Designing a nanobody against a Bacteroidota nucleotidyl transferase domain protein

One leucine stands out at this site: it sits on a target helix where the starting nanobody's framework, CDR2 and CDR3 all meet it. The target is a polymerase nucleotidyl transferase domain-containing protein from Bacteroidota.

Target sequence: MSKRMKNNNQIIEIIKNTAQEYLPDAEVLLFGSHARNEASTESDYDILLITKTKLSPKEKLPIRTKIRKSLLLIGIRSDILIQSKSEVDKKKKLPGHIVRKILREAILL

Starting nanobody: QWQLVESGGGLVQAGGSLRLSCTASGFPLSLYASGWYRQTAGNEREWVAFIGVRGNAYYADSVKGRFTISRDNAKNTVYLQMNSLKPEDTAVYYCATPDEGSDEAPSWGQGTPVTVSS

The two are predicted to dock like this:
Amino acid sequence: MSKRMKNNNQIIEIIKNTAQEYLPDAEVLLFGSHARNEASTESDYDILLITKTKLSPKEKLPIRTKIRKSLLLIGIRSDILIQSKSEVDKKKKLPGHIVRKILREAILL
Amino acid sequence: QWQLVESGGGLVQAGGSLRLSCTASGFPLSLYASGWYRQTAGNEREWVAFIGVRGNAYYADSVKGRFTISRDNAKNTVYLQMNSLKPEDTAVYYCATPDEGSDEAPSWGQGTPVTVSS
């Protein structure tokens, strides 16, 4: 396998801009080990995309796949969650919901 | 058959320029990000440049300001314009796209060798 890109700030920029090529108005948040500064160089990037409008699961799947495979081309493994602003606002009020955990640690890119 | 073919490599003096081409057949490059890598003998391939599906371009620090990646969707071809070449740019250059059948490995071309003499 190829030598990976090493500049973390450039990696973050590529993640943000690649996601926004498919979802131009999305807010892009980093969470998980990379957001907590606990990641190794081999750790996946956990990404939350917050859209203005709600997308169905059928609409989300090809978008997630295209973003994930684009990032993989430069050696970035990613896990991508897509939620609308309204979905996030609703879910952050639910006890135990993963969105609450994500928002506590997330970094807006 | 999904294929990538690199061309445009050769021997050039330091300070010179080359344009590499990578033409895809069997699938449209317009649907995918593309990248260029290079490899010297005894070393792993290293990333050089990346272009997103909408044309946002990114470069390794070692080539910024000297190399430009671009894509022509009508010709199904991605390019690497290499200016101000240095002997340390000597390598085999590979283009790459996402692989339809793999989440873990890109598709690669055969490579085009570039030699930069001092």

All structures and binding outcomes here come from computation, and none is measured. Numbering runs sequentially along each chain rather than following an antibody scheme.

The leucine is target L73, contacted by binder Y37, F50 and P106. The binder's CDR2 also lies along the target helix running from Q10 to Y22, while its acidic CDR3 faces target R68, K69 and R77. Each round alters the parent sequence, meaning the best design so far, and is judged against it. Substitutions carry forward only where stated.

Round 1. What follows from Y to L at position 58 in CDR2, with E to W at position 100 in CDR3? Prediction: The variant is less likely to bind, by the model, and has no reliable pose. Binder Y58 lies against target E13 and I14 and hydrogen-bonds to N17, while binder E100 holds target K69 through its backbone. Leucine cannot make the tyrosine's hydrogen bond, but either substitution could be responsible.

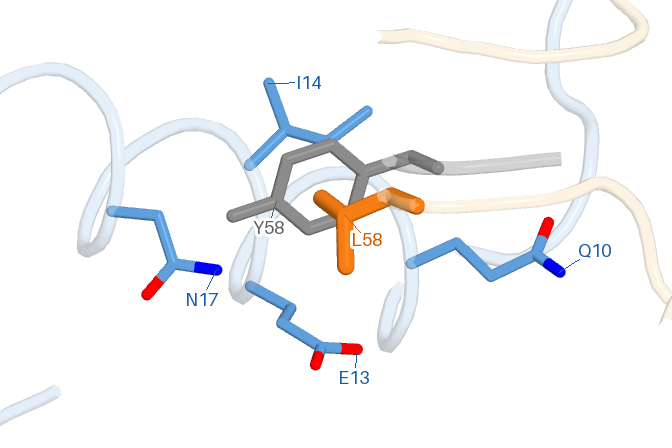
Y to L at position 58 near target Q10, E13, I14 and N17, with the old side chain gray, the new one orange and target residues blue. Each close-up shows one of several predicted models, with close polar atoms joined by dashes; the description keeps to bonds found in a majority of the models.

Round 2. What does V to I at position 53 in CDR2 do? Prediction: The model finds binding more likely. Like valine, isoleucine rests against target E21 and Y22 and makes a backbone hydrogen bond to E21. Its extra carbon may fill that space better, although binder R54 loses a hydrogen bond to the backbone of E21. I53 enters the parent sequence.

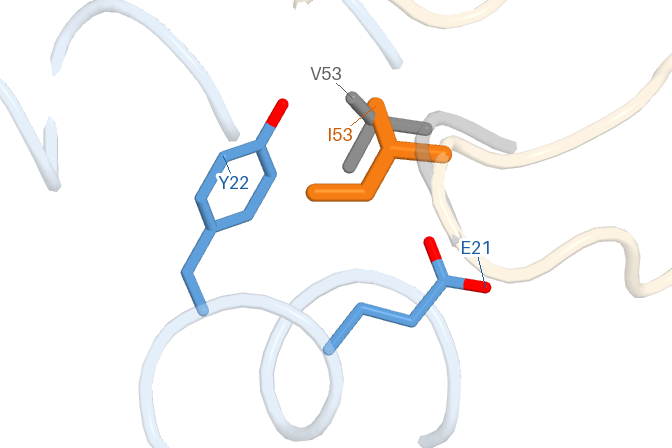
V to I at position 53, beside target E21 and Y22.

Round 3. How does S to A at position 34 in CDR1 fare with E to D at position 104 in CDR3? Prediction: By the model, this pair is less likely to bind. Binder residue 34 only grazes target L73 in either form. Binder E104 has a salt bridge to target R77 that D104 lacks, perhaps because aspartate is shorter. Despite new contacts elsewhere, binder F50 and P98 also lose their packing against target I14 and L73, respectively.

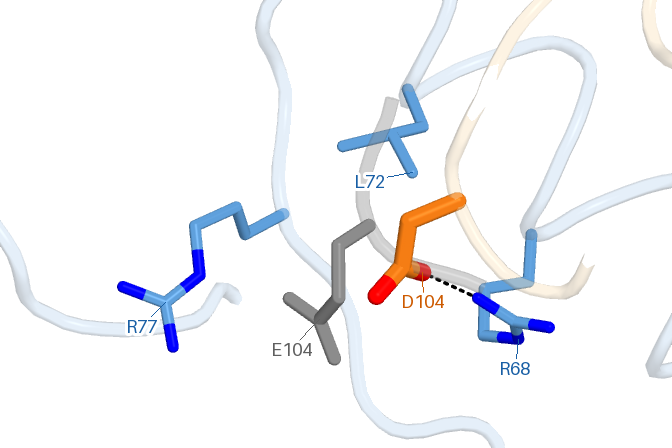
E to D at position 104, with target R68, L72 and R77.

Round 4. What about I to E at position 53, with P to Y at position 106 in CDR3? Prediction: Modelled binding becomes far less likely, and no dependable pose emerges. Glutamate would bring a negative charge to where binder I53 meets target E21, also an acid. Tyrosine replaces a compact, rigid proline resting on target L73. Either could plausibly disrupt the interface.

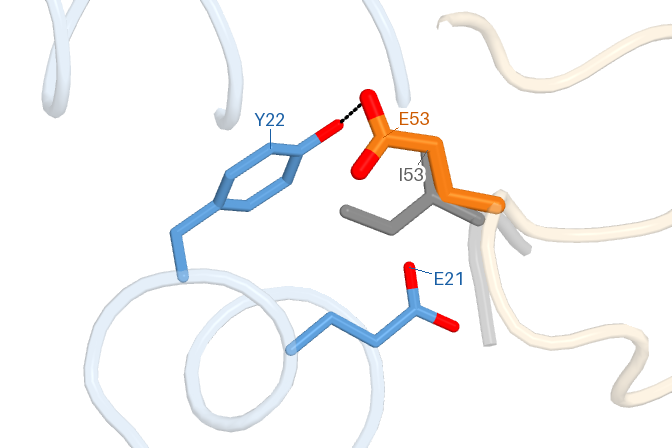
I to E at position 53, beside target E21 and Y22.

Round 5. What comes of N to H at position 56 in CDR2, with E to Y at position 100? Prediction: The design is less likely to bind, according to the model. Binder N56 hydrogen-bonds to target E21, which histidine merely brushes, and binder R54 loses its backbone bond to E21 too. Binder Y100 keeps the backbone bond to target K69, but removing an acid near that lysine may also matter.

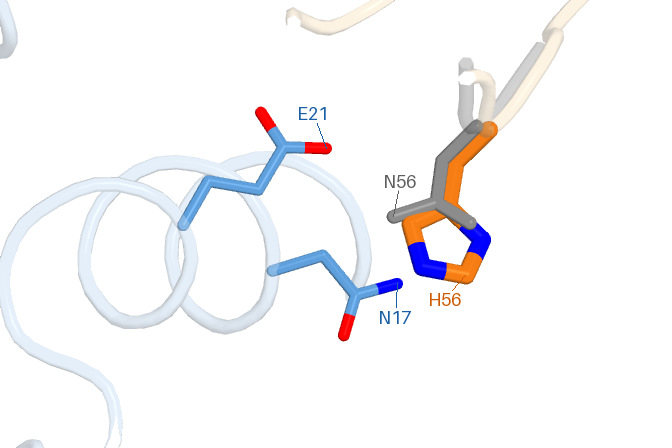
N to H at position 56, near target N17 and E21.

Round 6. What does S to A at position 34 do alone? Prediction: It makes binding less likely in the model. The faint contact with target L73 is unchanged and does not explain the result. Binder E104 loses its salt bridge to target R77, so the same loss in round 3 need not come from the aspartate.

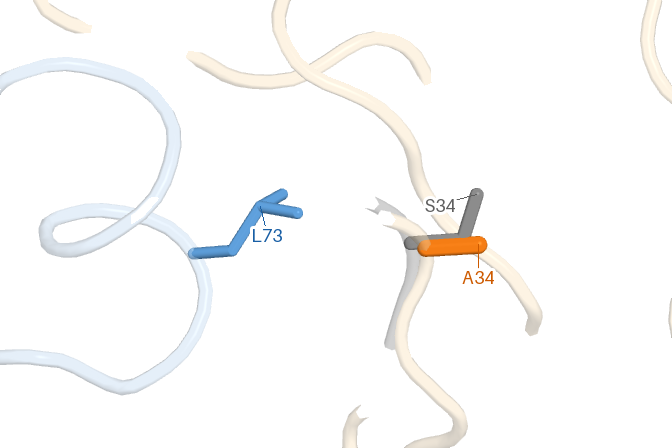
S to A at position 34, near target L73.

Round 7. How does Y to H at position 58 fare? Prediction: The model rates the variant less likely to bind. Histidine keeps the contacts with target E13 and I14 and the hydrogen bond to N17, but lacks the packing on Q10 that tyrosine has in the parent sequence. The larger ring may cover this helix better. New contacts with target N17, E21 and Y22 do not make up the difference.

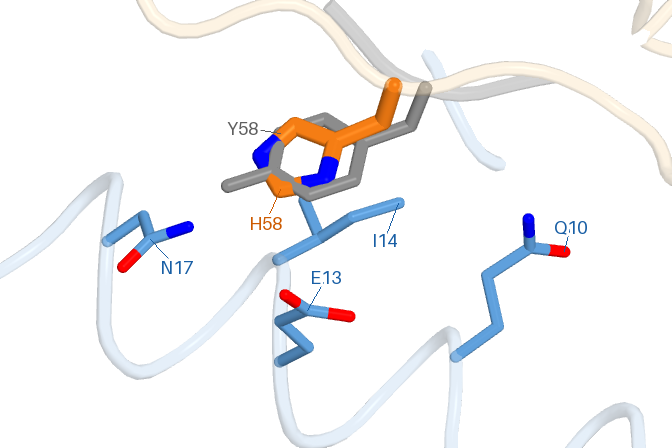
Y to H at position 58, along target Q10, E13, I14 and N17.

Round 8. What happens with A to T at position 33 in CDR1 and E to F at position 104? Prediction: Binding is far less likely, by the model, which cannot place the nanobody with confidence. Binder A33 sits against target S70, where a branched threonine may be crowded. Phenylalanine cannot replace the salt bridge from binder E104 to target R77. The two effects cannot be separated here.

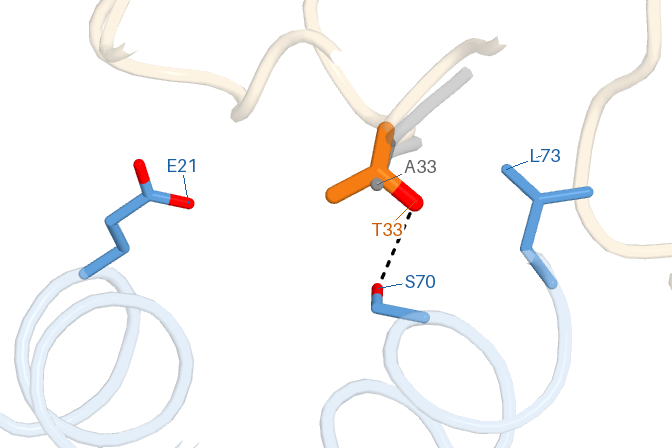
A to T at position 33, with target E21, S70 and L73.

Round 9. What about A to I at position 33 by itself? Prediction: This variant is far less likely to bind, by the model, and its pose is uncertain. Alanine meets target S70 with just a methyl group. Isoleucine is also nonpolar but much bulkier, which suggests a shortage of room.

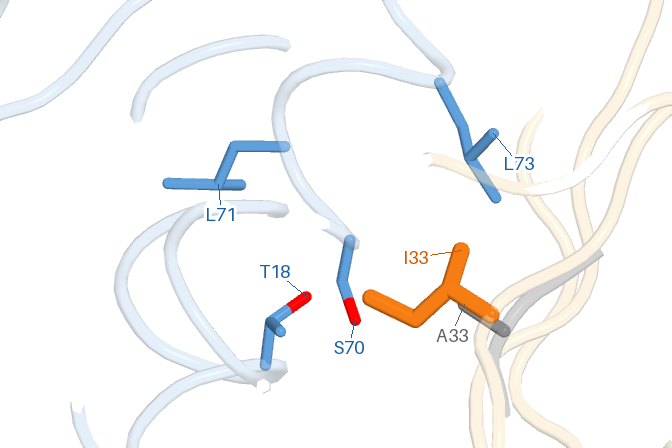
A to I at position 33, laid onto the parent sequence's pose near target T18, S70, L71 and L73.

Round 10. Within CDR3, what follows from T to Y at position 97 and E to D at position 100? Prediction: The computed chance of binding falls sharply, with no trustworthy pose. Binder T97 only skims target L73, and a large ring may not fit in its place. Aspartate could in principle keep the backbone bond from binder E100 to target K69, though it might reshape the loop.

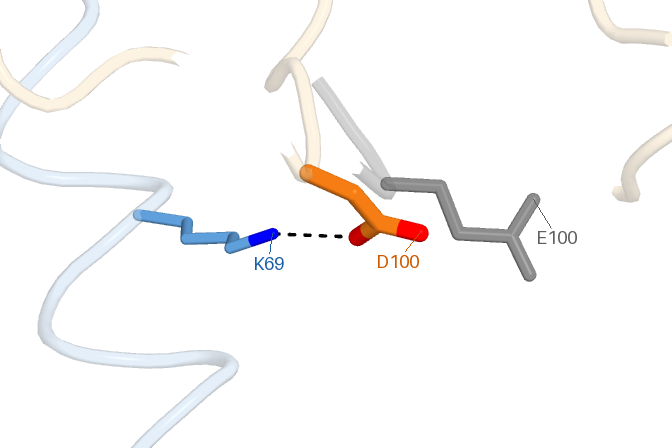
E to D at position 100, beside target K69.

Round 11. What does S to Q at position 34 do? Prediction: The model makes this design less likely to bind. Glutamine, like serine, hardly reaches target L73, but binder Y37 stops packing against that leucine. Since both a smaller and a larger residue fare worse, serine may help position its neighbours.

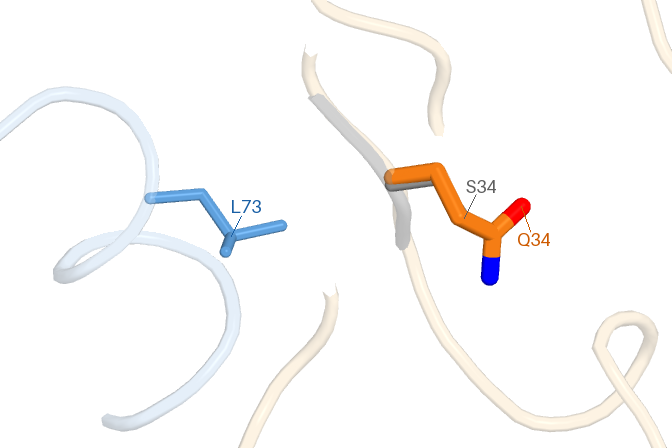
S to Q at position 34, near target L73.

Round 12. How does N to A at position 56 fare with S to N at position 102 in CDR3? Prediction: Together they make binding more likely, by the model. Binder residue 56 gives up its hydrogen bond to target E21, and residue 102 its backbone bond to target K69. Binder A33 also eases away from target S70, and binder E104 loses its bridge to target R77. These losses do not explain the gain, and neither substitution can take sole credit. A56 and N102 both join the parent sequence.

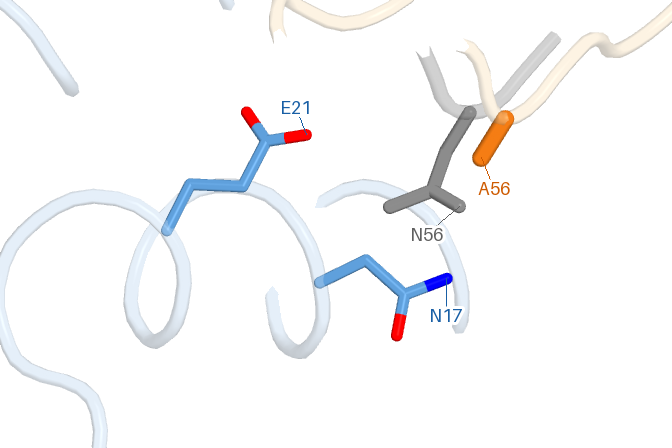
N to A at position 56, near target N17 and E21.

Round 13. What comes of A to L at position 33? Prediction: The model judges binding far less likely and finds no convincing pose. Binder A33 now only lightly touches target S70 and L73, but light contact need not mean spare room. As with isoleucine, bulk is the probable problem.

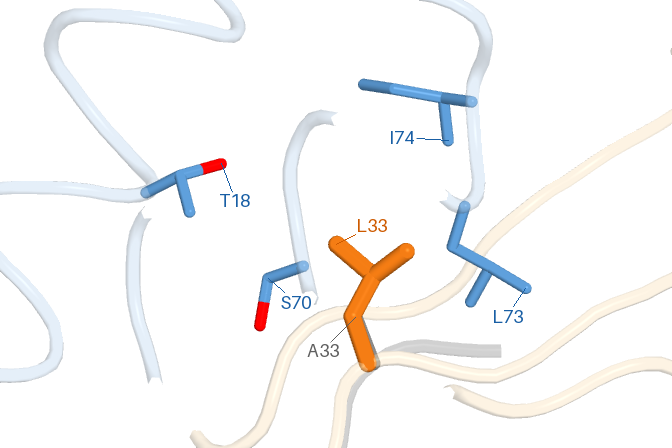
A to L at position 33, with target T18, S70, L73 and I74.

Round 14. What happens with Y to H at position 58 and N to D at position 102? Prediction: The pair is far less likely to bind in the model, leaving the pose unresolved. Binder Y58 spans target Q10, E13, I14 and N17, while binder N102 just brushes target K69. Histidine probably contributes, given round 7, and placing an acid near the lysine does not rescue the design.

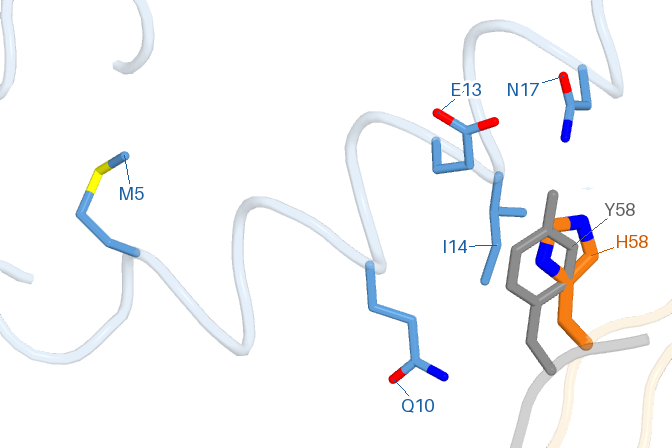
Y to H at position 58, with target M5, Q10, E13, I14 and N17.

Round 15. Within CDR2, what about I to V at position 53 and Y to F at position 59? Prediction: By the model, binding is less likely. Valine retains the contacts with target E21 and Y22, phenylalanine retains the backbone bond to target Q10, and binder A33 settles back against target S70. The contacts reveal little, but undoing round 2 is a plausible cause.

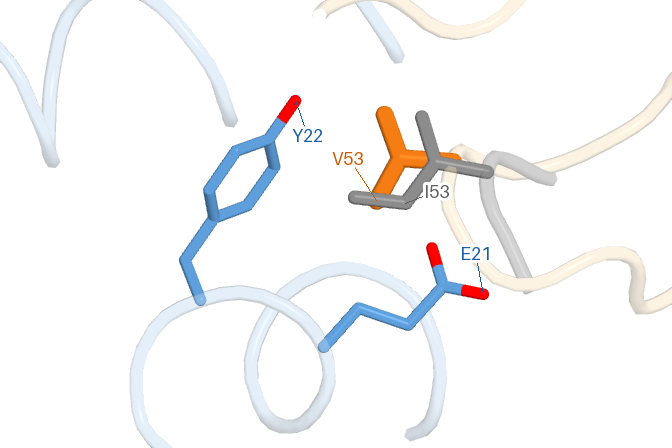
I to V at position 53, beside target E21 and Y22.

Round 16. What does G to K at position 52 in CDR2 do? Prediction: It leaves the design far less likely to bind, by the model, with no firm placement on the target. Binder G52 lies just within reach of target E21. Lysine offers the opposite charge, but the loop probably needs glycine's small size or backbone freedom.

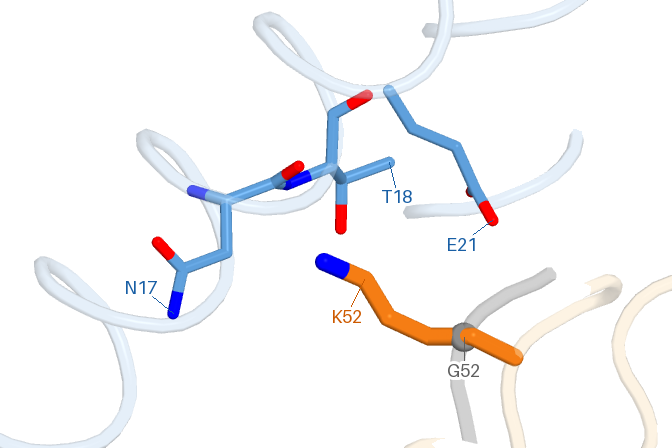
G to K at position 52, near target N17, T18 and E21.

Round 17. What follows from R to K at position 54 in CDR2, with A to E at position 105 in CDR3? Prediction: The model finds this variant more likely to bind. Lysine preserves arginine's charge, packing and backbone bond at target E21. Binder A105 grazes target L72, and glutamate grazes R77 as well. Binder E104 regains its salt bridge to R77, while binder Y58 loses its packing on target E13. Extra negative charge may suit this basic patch, though neither substitution is tested alone. K54 and E105 carry forward.

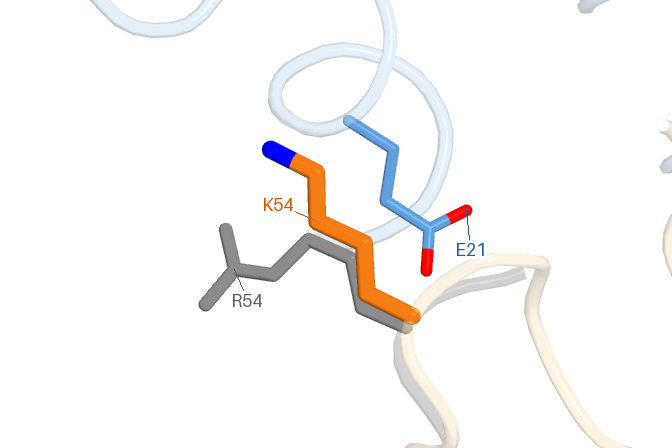
R to K at position 54, beside target E21.

Round 18. In CDR3, how do P to A at position 98 and G to I at position 101 fare? Prediction: Binding becomes far less likely, according to the model. Alanine keeps proline's packing on target K69 and L73 and adds S70, while binder residue 101 scarcely meets K69 either way. Binder E104 loses its bridge to target R77, and binder E44 its contact with target M1. Replacing both a proline and a glycine may change the loop's preferred shape.

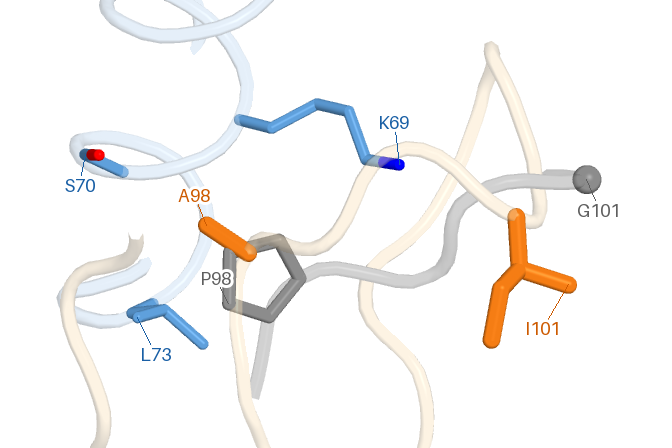
P to A at position 98 and G to I at position 101, with target K69, S70 and L73.

The best design comes from round 17 and carries I53, K54, A56, N102 and E105. By the model, it is far more likely to bind than the starting nanobody, and its interface is predicted with moderate confidence.

Final sequence: QWQLVESGGGLVQAGGSLRLSCTASGFPLSLYASGWYRQTAGNEREWVAFIGIKGAAYYADSVKGRFTISRDNAKNTVYLQMNSLKPEDTAVYYCATPDEGNDEEPSWGQGTPVTVSS

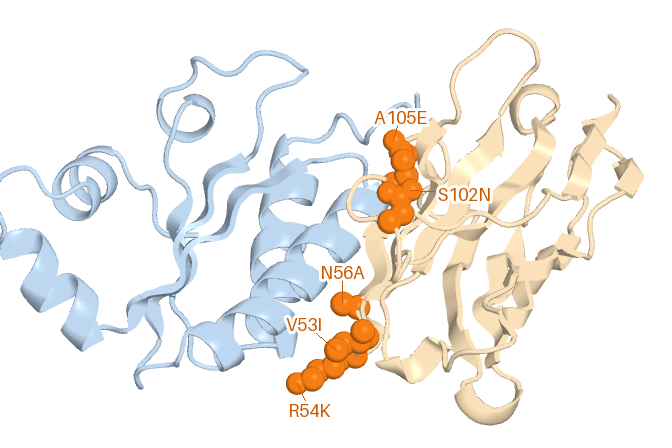
The whole final complex, with the target pale blue, the binder pale orange and side chains that differ from the start as orange spheres.

The predictions favor a binder that covers target L73 and I74 with aromatic and nonpolar side chains, here Y37, W47, F50, P98 and P106. Along the target helix from Q10 to Y22, they prefer isoleucine to valine at binder position 53 and tyrosine to histidine at 58. Target R68, K69 and R77 are met by acids, with binder D103 and E104 forming salt bridges, and backbone hydrogen bonds secure target K3, Q10, E21 and K69. Binder A56 with N102, and K54 with E105, are supported only as pairs.

The predictions also favor keeping binder A33, S34 and G52, although they touch the target only lightly. They argue against bulk at position 33, lysine at 52, alanine or glutamine at 34, and replacing P98 and G101 together. On this surface, preserving the fit of the loops appears to matter more than adding contacts.